Designing a nanobody against an HNH nuclease domain-containing protein

The target is an HNH nuclease domain-containing protein: MAKSRRAKACDISQAVKAKVWERDQHRCIFCGSAVNVMPNAHVVPASDGGMGIEENIITACTRLAENDCHFRFDNGTKEERAAMYAQARAHLKQFYPNLENIEVRYKKYRF

The starting nanobody, numbered sequentially rather than by an antibody scheme: QVQLVESGGGLVQAGGSLRLSCAASGFTEIVWRMEWYRQAPGKEREGVAAIWILGHGTRYADSVKGRFTISRDNAKNTVYLQMNSLKPEDTAVYYCNVKVVTSEENIVSYWGQGTQVTVSA

In silico complex, binder last:
Amino acid sequence: MAKSRRAKACDISQAVKAKVWERDQHRCIFCGSAVNVMPNAHVVPASDGGMGIEENIITACTRLAENDCHFRFDNGTKEERAAMYAQARAHLKQFYPNLENIEVRYKKYRF
Amino acid sequence: QVQLVESGGGLVQAGGSLRLSCAASGFTEIVWRMEWYRQAPGKEREGVAAIWILGHGTRYADSVKGRFTISRDNAKNTVYLQMNSLKPEDTAVYYCNVKVVTSEENIVSYWGQGTQVTVSA
Repeated sequence: MAKSRRAKACDISQAVKAKVWERDQHRCIFCGSAVNVMPNAHVVPASDGGMGIEENIITACTRLAENDCHFRFDNGTKEERAAMYAQARAHLKQFYPNLENIEVRYKKYRF
Repeated sequence: QVQLVESGGGLVQAGGSLRLSCAASGFTEIVWRMEWYRQAPGKEREGVAAIWILGHGTRYADSVKGRFTISRDNAKNTVYLQMNSLKPEDTAVYYCNVKVVTSEENIVSYWGQGTQVTVSA
């Protein structure tokens, strides 16, 4: 089954997952858990065109973990999502100082 | 204003225990995690232990794993470092560090003044 260009751009390659995993020291960036974590959370969601690039991907704990931070980041209250978004951006800026100038959303026709 | 007050340092024999405290107050920004660092004479400051405020994730330097435990009081902005089985090489000034996330989405550290721990042979 062929994926659209957008879907492919939003998928996370194994190379990106490996970089994110090592960058985040094998831990959820939100709660510090080293158990039940995955390097696969989009900061800008894939549903909003967030690409699977290391500047948009973080490590978060999963539904098997006590805090379920990936779920909370995607689906929490407006206040909780805003706080977690600020945390994710602050975390990424440590590694990508020019983050504000990096386009993380898929763009088919724009310059 | 932001204040970090460390206490609990002192002189102890090797094999003994100490409990450090860091009381944090005056933060208006989101506290992300609290950490202990140490600096021995002639050495660089090194991380010892960290605790994330969202949840209870902890991290330890290899040199202290199994001997030191970081914890916090859920009712207070106070973090503790329980130090057991102390060795002379644990002798250092211990610093509390608080990491916050600013409204500009940056991480900023605040440091305490430090508390001396001396472990005699």

All structures and binding effects here are computed predictions, not laboratory measurements.

1. Problem: Is G55->P + E104->D predicted to improve on the starting nanobody? Solution: No, it is a step backward. In CDR2, G55 only grazes the target, while proline reaches its F30, N67, C69, R72 and M84. In CDR3, D104 keeps the backbone hydrogen bond to target K93. However, binder W32 loses its hydrogen bond to target I29, and binder I30 and L54 lose contacts, which may outweigh the gain. Neither substitution is kept.

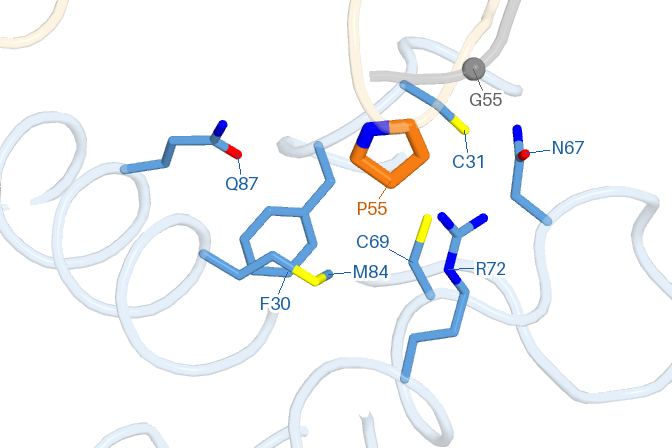
G55->P near target F30, N67, C69, R72 and M84, with the old binder overlaid on the new pose, the old side chain gray, the new one orange and target residues blue. Dashes in these pictures mark polar contacts in a single prediction; some don't hold up in repeat predictions, and the text doesn't count them.

2. Problem: If we make I30->Q + I107->V, do we lose predicted affinity? Solution: No, we gain it. In CDR1, I30 rests against the target's helical A83, whereas glutamine's amide hydrogen-bonds to target Q87. In CDR3, the smaller V107 still touches target A90 and Q94. The new bond is a plausible cause, though neither substitution is tested alone. Both carry forward.

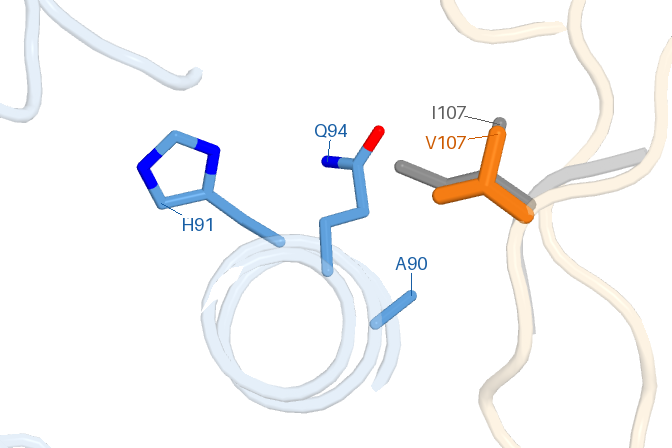
I107->V beside target A90, H91 and Q94.

3. Problem: What would you expect from E105->L? Solution: Expect roughly unchanged binding. This CDR3 glutamate forms salt bridges with target R89 and K93. Leucine gives them up but still lies against A86 and R89, while binder N106 gains a hydrogen bond to K93. The charge seems dispensable, but with nothing gained, E105 stays.

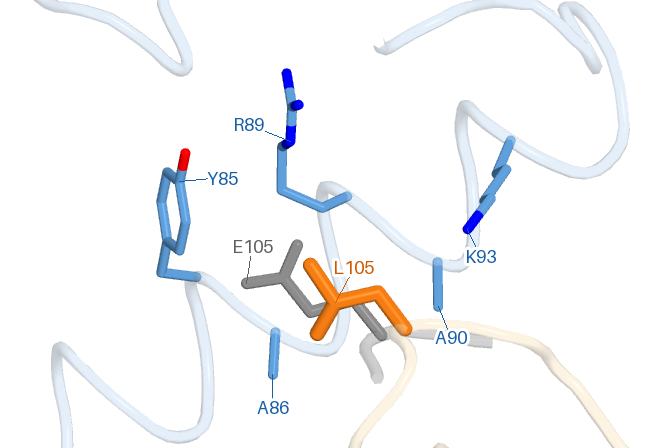
E105->L beside target A86, R89 and K93.

4. Problem: What verdict would you give L54->F + E105->D? Solution: Neutral; predicted binding is flat. In CDR2, phenylalanine keeps leucine's contacts with target F30 and C31 and adds C69 and R72. The shorter D105 loses the salt bridges to target R89 and K93. The effects may cancel, or both may be small. Neither is adopted.

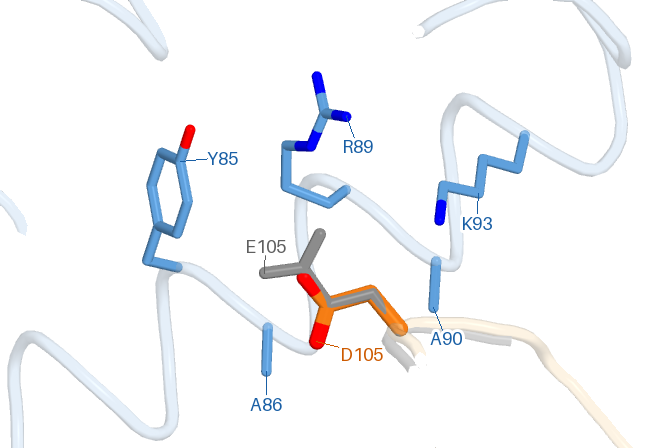
E105->D beside target A86, R89 and K93.

5. Problem: Is G55->D affinity-enhancing, affinity-reducing or neutral? Solution: Strongly affinity-reducing, by prediction. Where glycine hardly meets the target, aspartate touches its C31 and forms a salt bridge with R72. These contacts don't explain the drop, though stripping water from a charge near nonpolar residues may be costly. G55 stays.

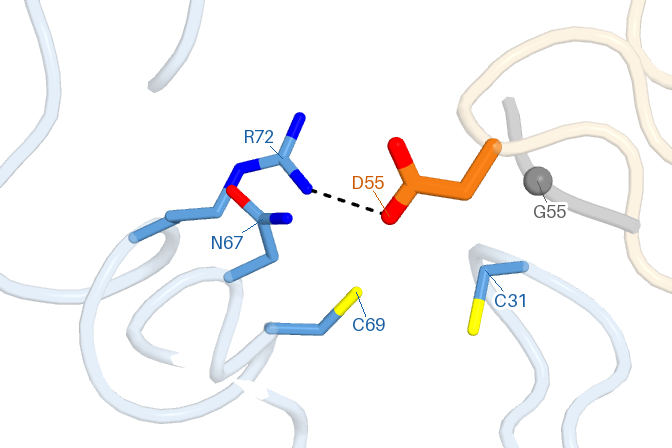
G55->D beside target C31, N67, C69 and R72.

6. Problem: Does E105->D + V107->Y improve on the best design so far? Solution: No, it is a large predicted step backward. D105 gives up its salt bridges. Tyrosine extends beyond valine's contacts to target H91 and Q87, hydrogen-bonding to the latter's backbone. Meanwhile, binder Q30 loses Q87 and binder W32 loses its bond to target I29. The bulky ring may displace CDR1, but it is not tested alone. Both are dropped.

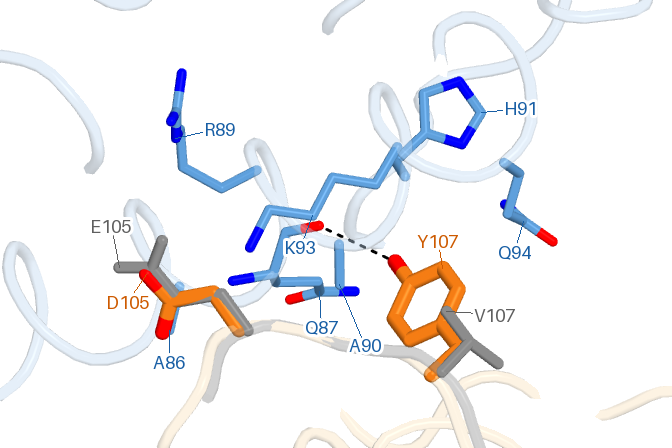
E105->D + V107->Y along target Q87, R89, A90, H91, K93 and Q94.

7. Problem: If we make L54->M, does predicted affinity fall? Solution: No, it rises. Leucine sits against target F30 and C31. Methionine keeps F30, trades C31 for C69 and M84, and gains a backbone hydrogen bond to N67. Its flexible, unbranched chain probably fits this largely nonpolar patch better. M54 carries forward.

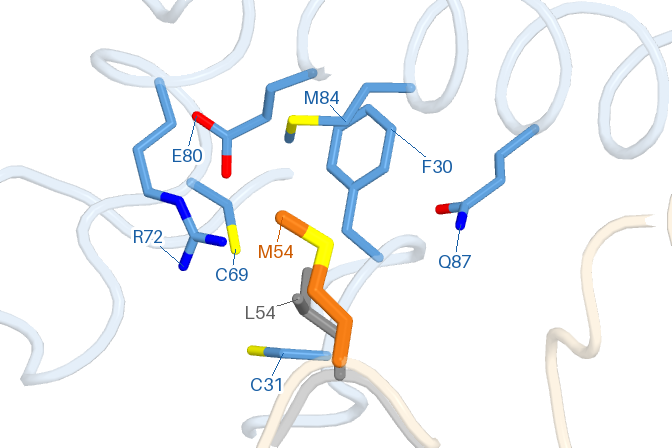
L54->M among target F30, C31, C69 and M84.

8. Problem: What would you expect from W52->G? Solution: Expect much weaker binding. This CDR2 tryptophan hydrogen-bonds to the backbone of target I29 and covers C31 and G32 in the same loop. With glycine, the model cannot place the binder reliably, suggesting that the ring is an anchor. W52 stays.

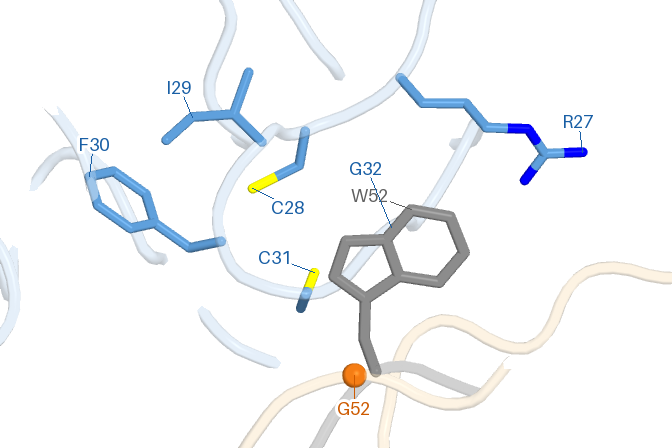
W52->G by the target loop containing I29, F30, C31 and G32.

9. Problem: What is your verdict on Q30->Y + E105->A? Solution: Unfavourable; predicted binding goes down. Tyrosine still touches target Q87 but loses glutamine's hydrogen bonds to it and to the A83 backbone. Alanine loses the salt bridges while staying against target A86 and R89. Since leucine is tolerated at 105, position 30 is the likelier cause, though this is unproven. Neither is kept.

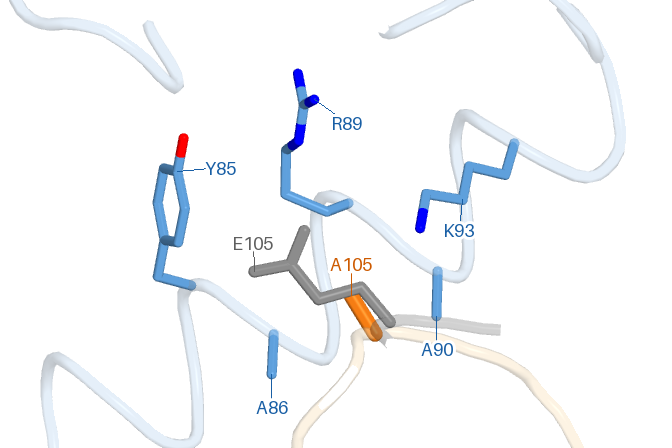
E105->A beside target A86, R89 and K93.

10. Problem: Would you class G55->F as affinity-enhancing, affinity-reducing or neutral? Solution: Affinity-enhancing, in the model. The ring spreads across target F30, C31, N67, C69, R72 and M84, a patch glycine leaves almost unused. Binder M54 cedes F30 and C69, and binder G57 loses a backbone hydrogen bond, but W32 gains contacts with target I29 and Q87. Proline reaches much the same patch, so the benefit may lie in covering it without unsettling W32. F55 carries forward.

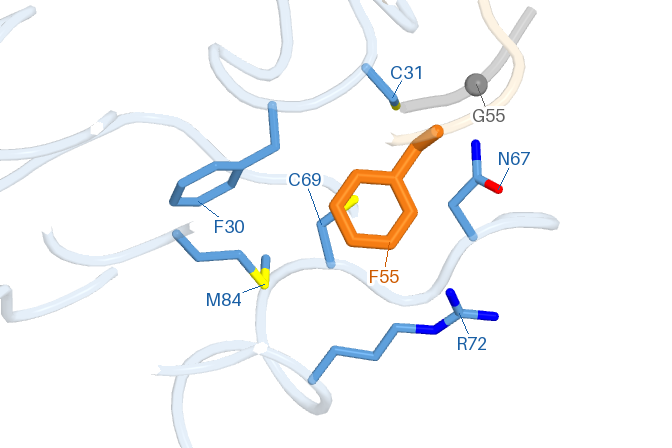
G55->F against target F30, C31, N67, C69, R72 and M84.

11. Problem: Is Q30->P + M54->L an improvement on the best design so far? Solution: No, it is a predicted setback. Proline lacks glutamine's hydrogen-bonding groups and makes no lasting target contact. M54 now rests on the target helix at E80, A83 and M84, a surface leucine only skims. Either loss could matter, and both substitutions are discarded.

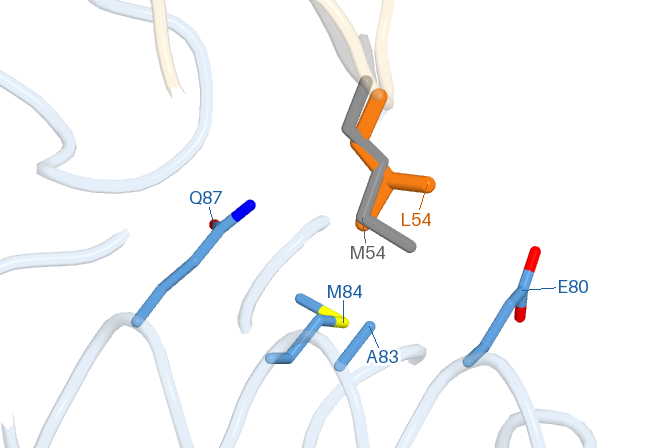
M54->L near target E80, A83, M84 and Q87.

12. Problem: If we make F55->L, do we lose predicted affinity? Solution: Yes, it falls. Leucine keeps target F30, C69 and R72 but lets go of C31, N67 and M84, and binder W32 loses its hold on target I29. Being nonpolar is apparently not enough without the ring's breadth. F55 stays.

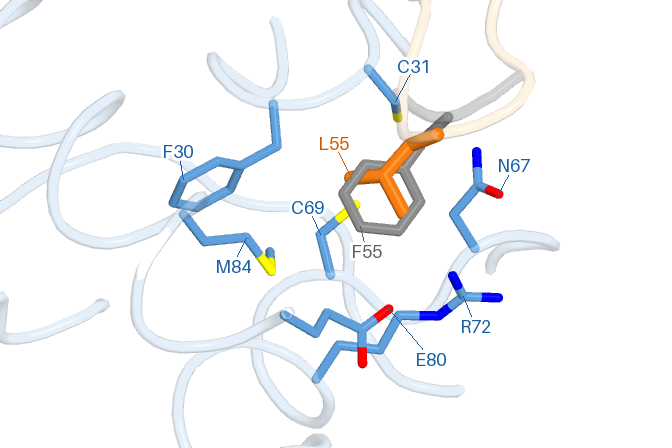
F55->L among target F30, C31, N67, C69, R72 and M84.

13. Problem: What would you expect from F55->V? Solution: Expect far weaker binding. Of phenylalanine's target partners, valine retains only C31, N67 and C69. Binder W32 again loses target I29, and binder Q30 loses its bond to target A83. A short, branched side chain probably fills the site poorly, so F55 remains.

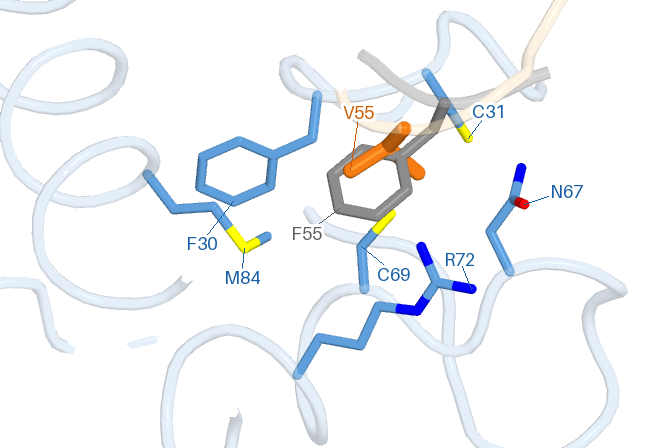
F55->V among target F30, C31, N67, C69, R72 and M84.

14. Problem: What verdict would you give W52->V? Solution: Very unfavourable; predicted binding drops sharply. Valine touches only target C31, giving up F30, G32 and the hydrogen bond to I29. Binder W32 also loses target I29 and H91, hinting that the tryptophans hold this loop cooperatively. W52 is retained.

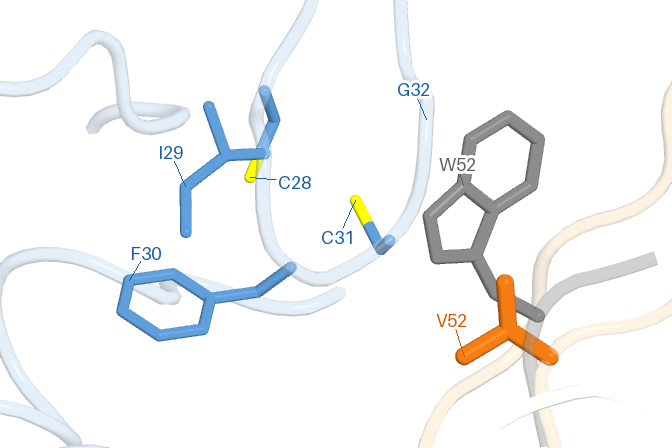
W52->V beside target I29, F30, C31 and G32.

15. Problem: Does V101->Y enhance affinity, reduce it or leave it alone? Solution: It is predicted to reduce it greatly. This CDR3 valine nestles against target A86, Q87 and A90. With tyrosine, no trustworthy binding arrangement emerges, perhaps because the ring cannot fit so close to the helix. V101 stays.

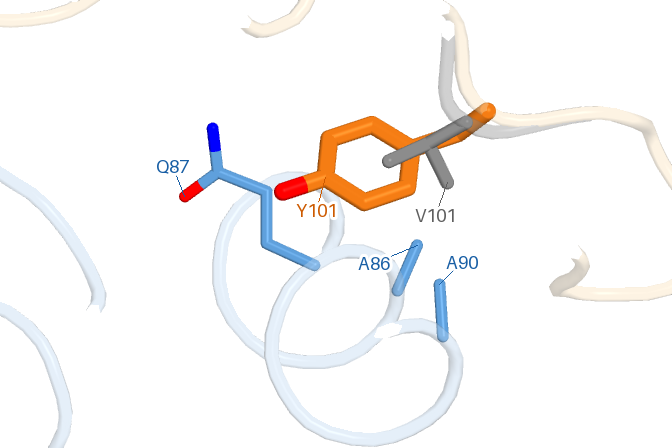
V101->Y by target A86, Q87 and A90.

16. Problem: Does E105->K improve on the best design so far? Solution: No, it is predicted to be on par. Glutamate forms a salt bridge with target R89 but sits near the like-charged E100. Lysine sheds both interactions, keeps contact with A86 and R89, and adds Y85 and a backbone hydrogen bond to K93. Even reversing the charge seems to matter little. E105 stays.

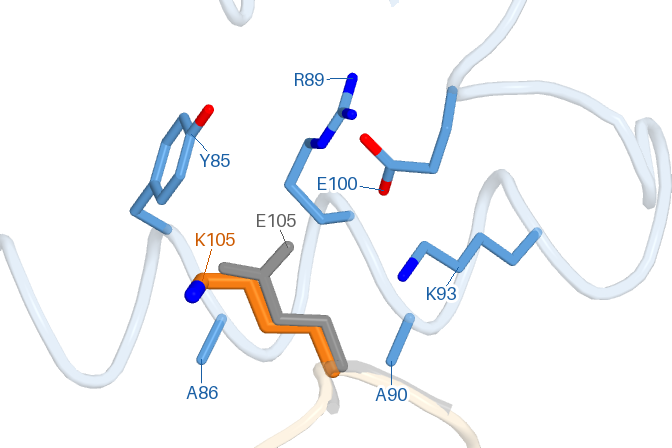
E105->K near target Y85, A86, R89, K93 and E100.

The best design overall is design 10, which carries I30->Q + L54->M + G55->F + I107->V. It has a confidently modelled interface and is predicted to bind far better than the start: QVQLVESGGGLVQAGGSLRLSCAASGFTEQVWRMEWYRQAPGKEREGVAAIWIMFHGTRYADSVKGRFTISRDNAKNTVYLQMNSLKPEDTAVYYCNVKVVTSEENVVSYWGQGTQVTVSA

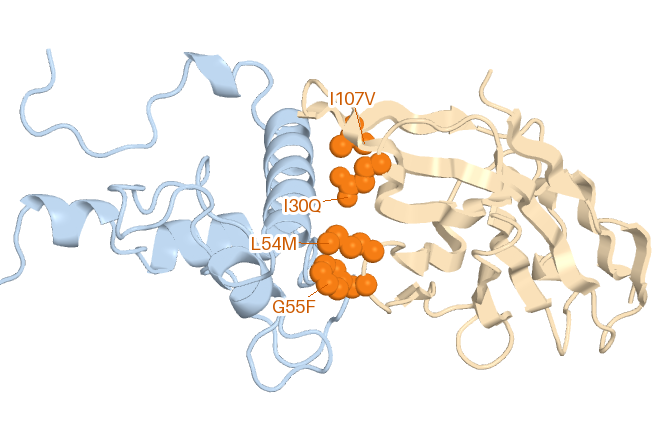
The final complex, with the target pale blue, the binder pale orange and side chains that differ from the start as orange spheres.

What does this target want? The predictions favor large aromatics against its loops: binder W52 and W32 at the I29 backbone, and F55 across the patch around F30, C69, R72 and M84. Along the helix from E80 to Q94, they favor a flexible methionine at binder position 54 and compact valines at 101 and 107. A hydrogen-bonding glutamine at 30 also appears helpful, though it is never changed alone. Position 105 accepts acidic, basic or nonpolar side chains.

The predictions argue against shrinking W52 or F55, an acid at 55, and tyrosine at 101 or probably 107. New contacts are no guarantee of progress, especially when they cost binder W32 its hydrogen bond to target I29.